Q: What are the target and the starting design, and how does one sit on the other?

A: The target is an MTH865 family protein from Halorubellus, possibly a single domain of it: MPEDATKWSSVERDREAAERAVRQRLAVVLADVAFPVEDQLAVAAAVDAPHSQRVTVGDRRFTAMELAVRLEPYQDFPYESLDALVDDVVAGLREEELL

The starting binder is a 125-residue nanobody: QVQLVESGGGSVQAGGSLRLSCAASGRTDGIKLMAWFRQAPGKERENVAVIRLKRGTAYYAESVKGRFTISRDNAKNTVYLQMNSLKPEDTAVYYCAALDRLTKYPERPEEYGYWGQGTQVTVSS

Backbone model:
Amino acid sequence: MPEDATKWSSVERDREAAERAVRQRLAVVLADVAFPVEDQLAVAAAVDAPHSQRVTVGDRRFTAMELAVRLEPYQDFPYESLDALVDDVVAGLREEELL
Amino acid sequence: QVQLVESGGGSVQAGGSLRLSCAASGRTDGIKLMAWFRQAPGKERENVAVIRLKRGTAYYAESVKGRFTISRDNAKNTVYLQMNSLKPEDTAVYYCAALDRLTKYPERPEEYGYWGQGTQVTVSS
Repeated sequence: MPEDATKWSSVERDREAAERAVRQRLAVVLADVAFPVEDQLAVAAAVDAPHSQRVTVGDRRFTAMELAVRLEPYQDFPYESLDALVDDVVAGLREEELL
Repeated sequence: QVQLVESGGGSVQAGGSLRLSCAASGRTDGIKLMAWFRQAPGKERENVAVIRLKRGTAYYAESVKGRFTISRDNAKNTVYLQMNSLKPEDTAVYYCAALDRLTKYPERPEEYGYWGQGTQVTVSS
């Protein structure tokens, strides 16, 4: 096997692990959001301590508030479920090259 | 695979109106943005309007605000561009475009993955 193919597989596994960790953490951070949720303000109102709660994305840490601001262009409210909201968060992280 | 087909182009006198349609077919359930672009002879392709399909939120280029309206009919997988108070400088080929993700640069044509063939709009004095 070529070494480039093996390295590519390892990078993809690391990205998948980082995504799983983000999804697991967001399930905790967003646990109190009621669905359907109509806008970012409603999300922010349900998040405890948004300026101090942390989410690790790969090797970087963000507060919940920093992520909300950074990812605002990638949100498509309203959301009917947590999974729908988190899918767009993850898509935004990929677009920002953080995942 | 998504196919986009524009219709409604033509010739009109200044001050007149036209309504463009763009019908989407194929795997349309993942499309999040649709947009109109235009290209006049000797000019670069420029954004005219963008619509987010879910809520119907619209953005307009400054040169068309108040005269053009983008709308959508999700049941028909179709977007429209109502063009009122047309001016000779609106003369261009109008293109429909679609994107299966959100972007912070929805005005940039290189963001879009699907394009129609274009329809000519000609506005005479």

All structures and binding outcomes here are computed predictions, not measurements. Numbering is sequential along each chain, with no antibody scheme.

In CDR1, K32 forms a salt bridge with target D88. In CDR2, R52 hydrogen-bonds to the target backbone at P73 and Q75, K54 at D76 and P78, and R55 at E38 and F77. R55 also pairs with the charge of E38. In CDR3, L102 rests against target Y74, Q75 and D76, while R101 and K104 form salt bridges with target E95 and E96 respectively.

Q: What does L102T/T103Y do in the first round?

A: Predicted binding is sharply reduced, and the start remains the working design. Leucine lay against target Y74 through D76, while T103 only grazed P73 and Y74. The variant has no reliable pose. Lost hydrophobic packing or crowding by tyrosine could be responsible, but the substitutions cannot be separated.

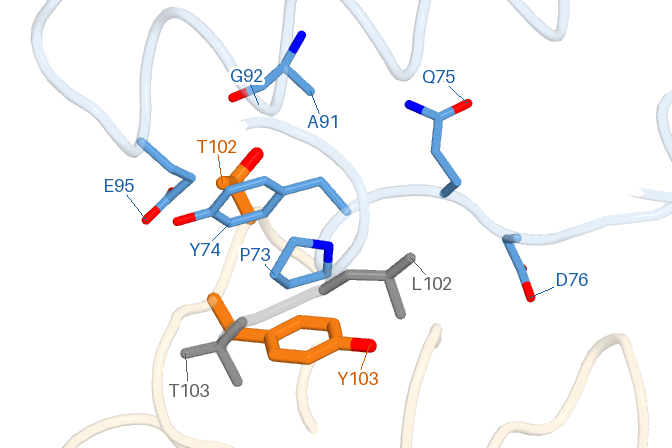
L102T/T103Y is overlaid on the earlier pose near target P73 through D76, with old side chains gray, new ones orange and target residues blue. These views use one predicted model apiece and draw its polar contacts as dashes; the text follows the consensus of the predictions, so the two can differ.

Q: And K104R, also in CDR3?

A: It outperforms the start in silico and becomes the working design. Arginine keeps lysine's packing on target P73 and salt bridge with E96, and adds a hydrogen bond to the backbone of target R70. That bond plausibly outweighs the nearness of R70's positive charge. Elsewhere, binder K54 gains packing on F77, K32 loses its bridge to D88, and R55 loses its bond to F77.

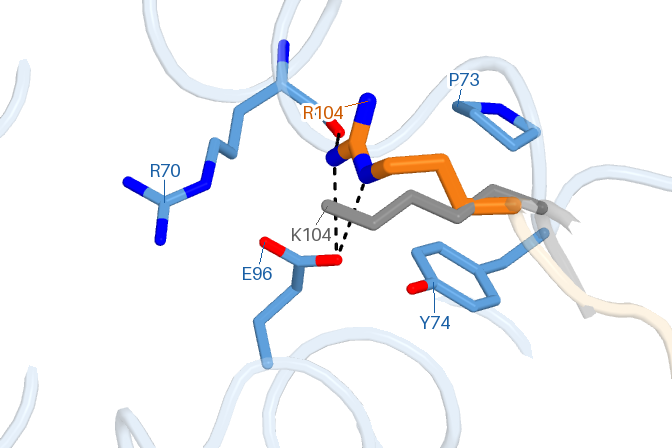
K104R is shown with target R70, P73, Y74 and E96.

Q: How does R52E fare in CDR2?

A: The calculation disfavors it, so R52 stays. Glutamate cannot donate arginine's hydrogen bonds to the target backbone at P73 and Q75, and it finds no lasting contact. Binder K32 and K54 gain salt bridges, but R55 loses its bond to target E38, and binder E111 comes near the like charge of target E95.

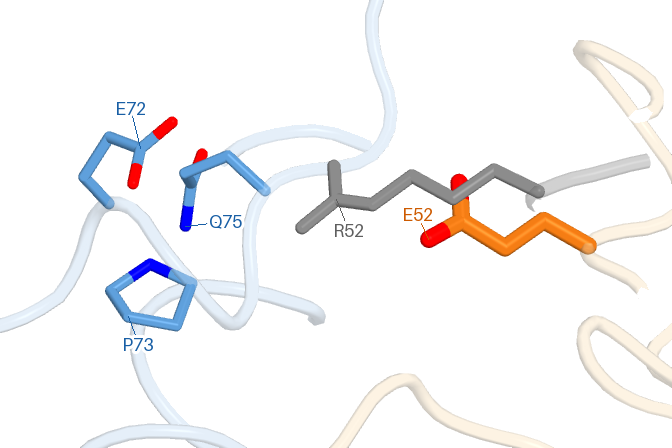
R52E is shown with target E72, P73 and Q75.

Q: What about R101H/L102S?

A: This pair underperforms badly in silico and is dropped. R101 paired with E95 on a target helix, and L102 covered target Y74 through D76. Histidine is shorter and mostly neutral, and serine offers little hydrophobic surface. Either change might explain why no dependable pose emerges.

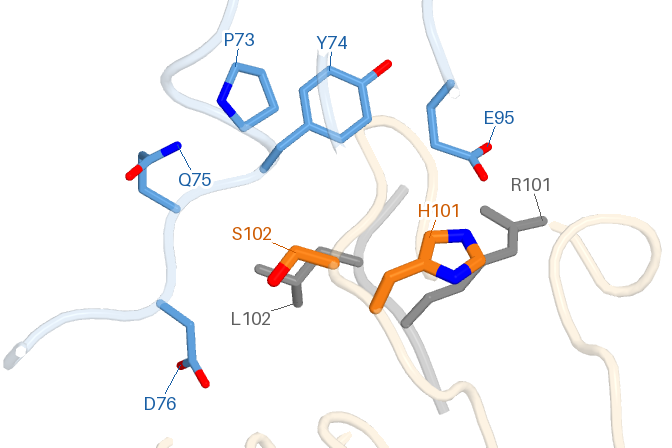
R101H/L102S is shown with target P73 through D76 and E95.

Q: What happens with R104D?

A: Predicted binding falls steeply, with no trustworthy pose, and R104 is retained. Aspartate brings a negative charge to the position that paired with target E96. It is also short and cannot donate the hydrogen bond to target R70's backbone, so it probably removes attraction and adds repulsion together.

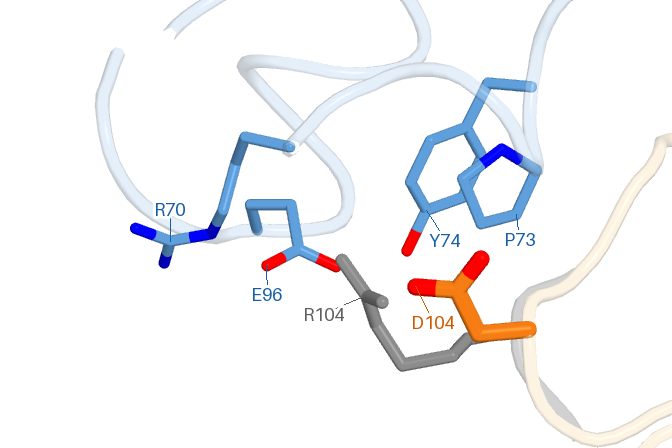
R104D is overlaid on the earlier pose near target R70, P73, Y74 and E96.

Q: What comes of R55Y in CDR2?

A: It is strongly disfavored by the calculation and is discarded. In the working design, R55 hydrogen-bonds to the backbone of E38 in a target loop. With tyrosine, the binder cannot be placed with confidence. A rigid ring may fit poorly here, although the contacts do not establish why the cost is so large.

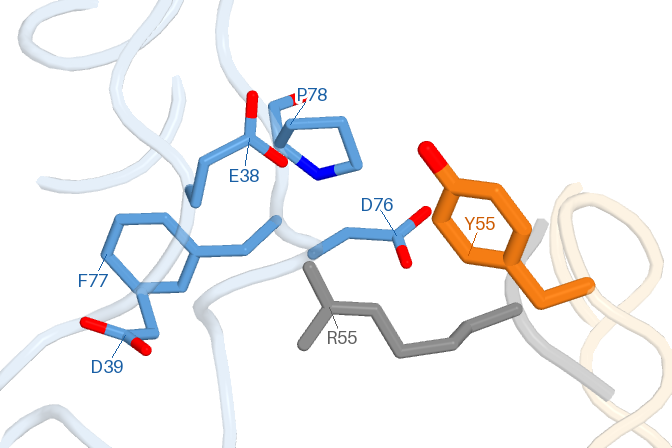
R55Y is shown with target E38, D39, D76, F77 and P78.

Q: How about L102D/R104I?

A: It greatly underperforms the working design in silico, yielding no credible pose, and neither substitution is kept. Aspartate puts a negative charge where leucine lay against target D76. Isoleucine can make neither the salt bridge to target E96 nor the bond to R70. Both look unsuitable, but their separate costs are unknown.

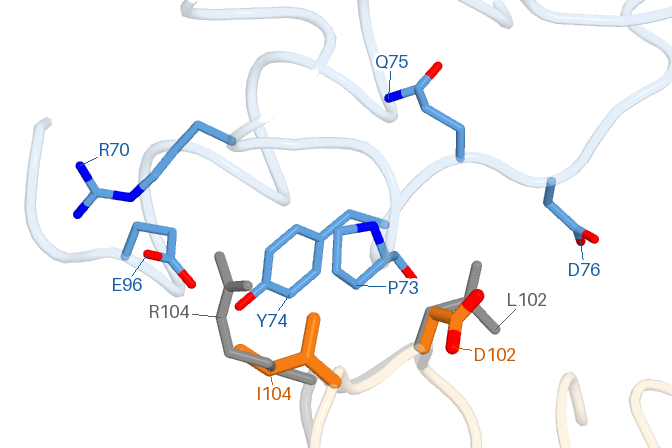
L102D/R104I is overlaid on the earlier pose near target R70, P73 through D76, and E96.

Q: Back in CDR2, what does R55E give?

A: Predicted binding is reduced, and R55 stays. The bond to target E38's backbone disappears, and glutamate merely brushes F77, perhaps repelled by nearby acidic residues. Binder K32, R52 and K54 gain salt bridges, while R52 loses its bond to target P73 and K54 its packing on F77 and P78. New salt bridges alone do not ensure a better prediction.

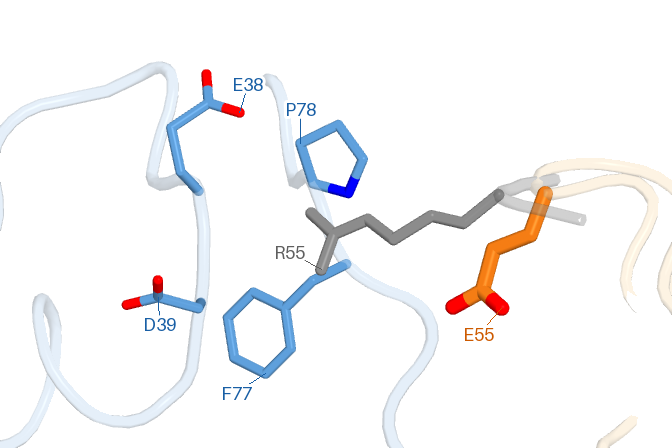
R55E is shown with target E38, D39, F77 and P78.

Q: What is the result for R52K/L102M?

A: The calculation favors it, and both substitutions join K104R in the working design. Lysine gives up arginine's backbone hydrogen bonds and only skims target Q75 and D76. Methionine packs against target Y74 and D76 but no longer Q75, and binder K54 loses its packing on F77. These contacts do not explain the gain. Flexible methionine may settle more comfortably, but neither substitution can be credited alone.

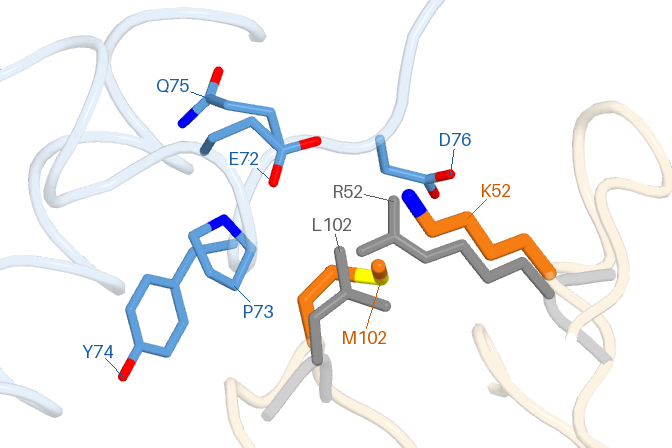
R52K/L102M is shown with target E72 through D76.

Q: What does R104K do in this setting?

A: It underperforms in silico, so arginine remains. Lysine still pairs with target E96 and lies against P73, and now Y74 too, but the hydrogen bond to target R70 is gone. Arginine has now ranked above lysine in two backgrounds, which suggests that its branched tip matters beyond its charge.

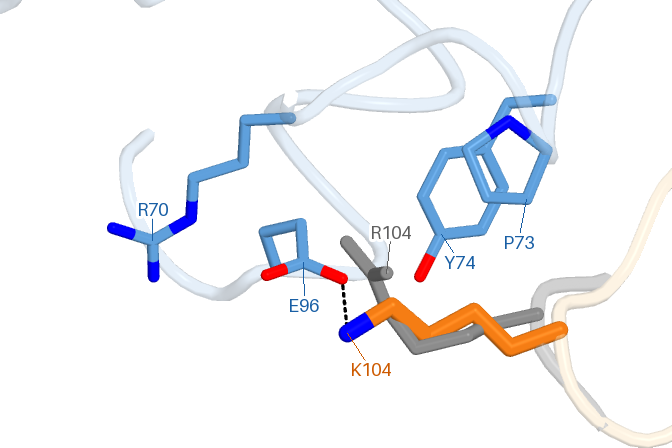
R104K is shown with target R70, P73, Y74 and E96.

Q: Turning to CDR1, what about K32R?

A: Predicted binding is improved, and R32 enters the working design. In this background, lysine forms a salt bridge with D88 on a target helix. Arginine keeps it while also packing against and pairing with D76 in the target loop. Its broad guanidinium group seems well suited to spanning the two aspartates.

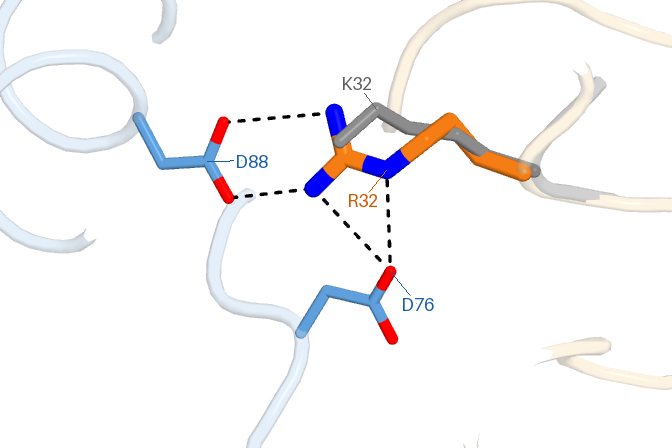
K32R is shown with target D76 and D88.

Q: And R32W?

A: Tryptophan is heavily disfavored by the calculation and is not adopted. No convincing pose remains. The ring is large but uncharged, so it cannot replace the salt bridges to target D76 and D88, and size alone appears insufficient here.

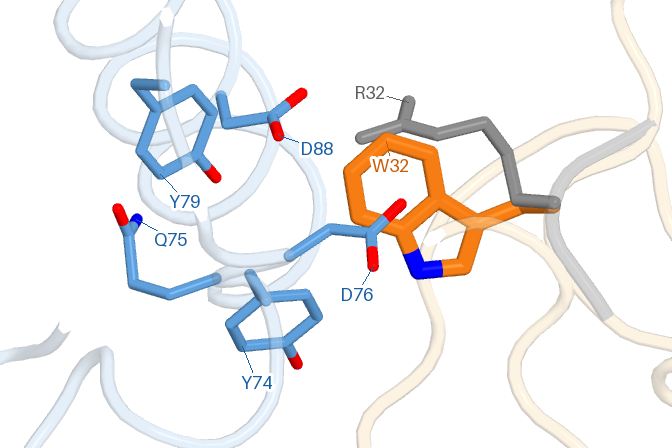
R32W is overlaid on the earlier pose near target Y74, Q75, D76, Y79 and D88.

Q: How does K54L in CDR2 compare?

A: It underperforms by a wide margin in silico, and K54 stays. Lysine packs against target D76 and P78 and hydrogen-bonds to their backbone, whereas leucine hardly reaches D76. Binder R32 also loses its packing on D76, and R55 its salt bridge to E38. Lysine's amino group likely anchors this loop and steadies the neighboring contacts.

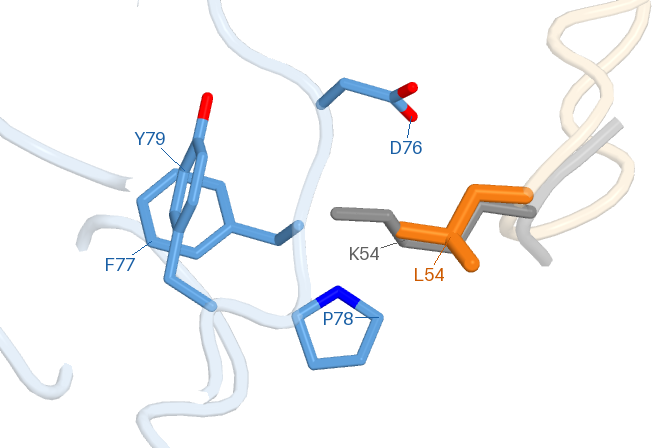
K54L is shown with target D76 through Y79.

Q: What does R55G do next door?

A: Predicted binding is essentially unchanged, and the working design keeps R55. Here arginine makes a salt bridge and a backbone hydrogen bond with target E38 and rests on F77, while glycine has only a faint contact with F77. Those interactions appear dispensable, or glycine's flexibility offsets their loss. The earlier tyrosine and glutamate results may therefore reflect what those residues introduce.

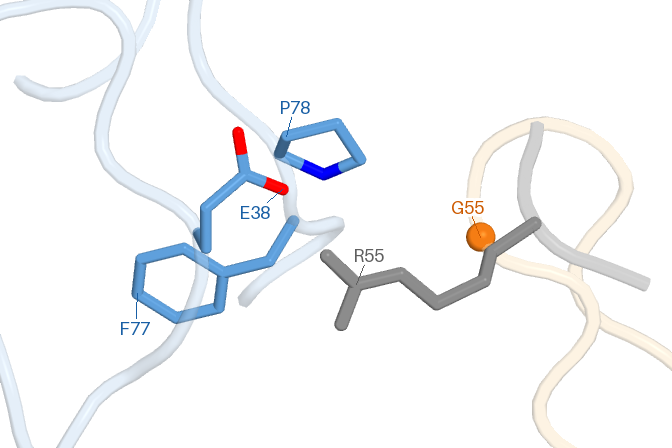
R55G is shown with target E38, F77 and P78.

Q: And R55I?

A: Isoleucine is disfavored by the calculation and is set aside. It loses the contacts with target E38 and only grazes F77 and P78. Binder K54 gains a salt bridge to D76, while R32 stops packing there. Since glycine also loses E38 without a clear cost, isoleucine's branched bulk is the likelier problem.

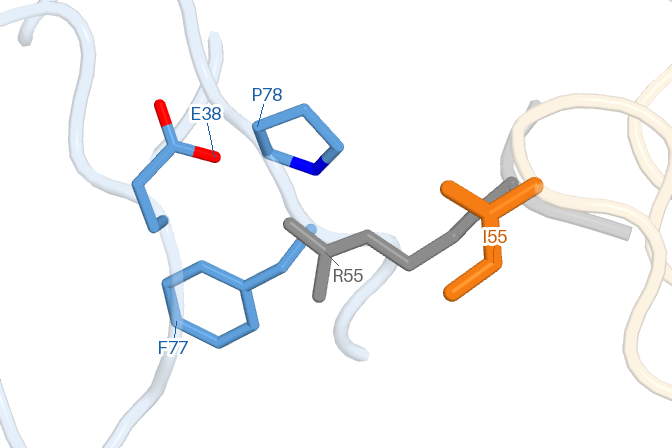
R55I is shown with target E38, F77 and P78.

Q: What follows from R32N?

A: Predicted binding is greatly reduced, so R32 is kept. Short, neutral asparagine holds no steady contact in place of the bridges to target D76 and D88, and the pose shifts. Binder K54 abandons its backbone bonds to D76 and P78 and pairs with D88, while binder K52 and R55 pick up contacts with D76. A long positive side chain at 32 seems to help keep the binder aligned.

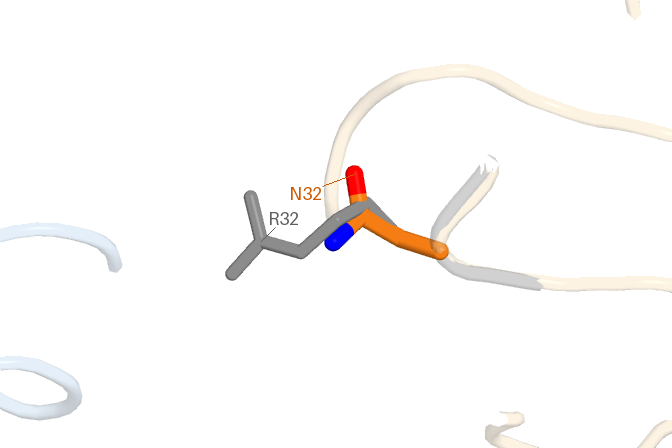
R32N is shown with the old binder overlaid on the new pose, with no target residue close enough to be drawn.

Q: Which design is best overall?

A: The one carrying K32R/R52K/L102M/K104R, which far outperforms the start in silico and has a confidently predicted interface: QVQLVESGGGSVQAGGSLRLSCAASGRTDGIRLMAWFRQAPGKERENVAVIKLKRGTAYYAESVKGRFTISRDNAKNTVYLQMNSLKPEDTAVYYCAALDRMTRYPERPEEYGYWGQGTQVTVSS

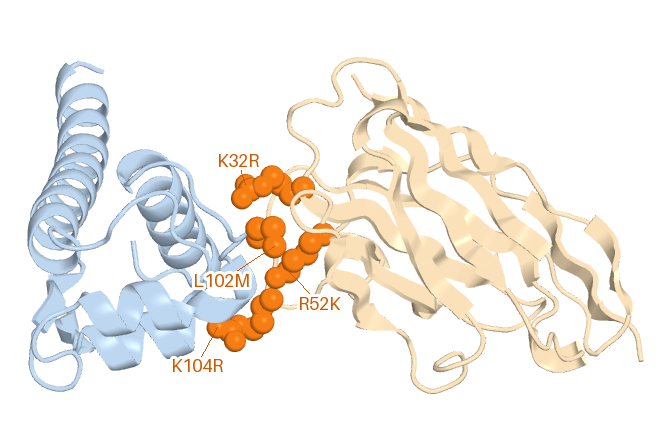
The final complex is shown with the target pale blue, the binder pale orange and side chains that differ from the start as orange spheres.

Q: What does this target want from a binder?

A: The predictions favor long, positive side chains that reach its acidic residues and exposed backbone. Arginine is preferred over lysine at binder 32, spanning target D76 and D88, and at 104, linking target E96 with the backbone of R70. Lysine at 54 holds the target backbone at D76 and P78.

Binder R101 pairs with target E95, and a hydrophobic residue at 102 covers target Y74 and D76, though neither position is varied alone. Lysine at 52 is favored together with methionine at 102. Position 55 accepts arginine or glycine, despite arginine's visible contacts with target E38.

The calculation argues against acidic residues at binder 52, 55 and 104, against tyrosine or isoleucine at 55, and most consistently against giving up the positive charge at 32, 54 or 104.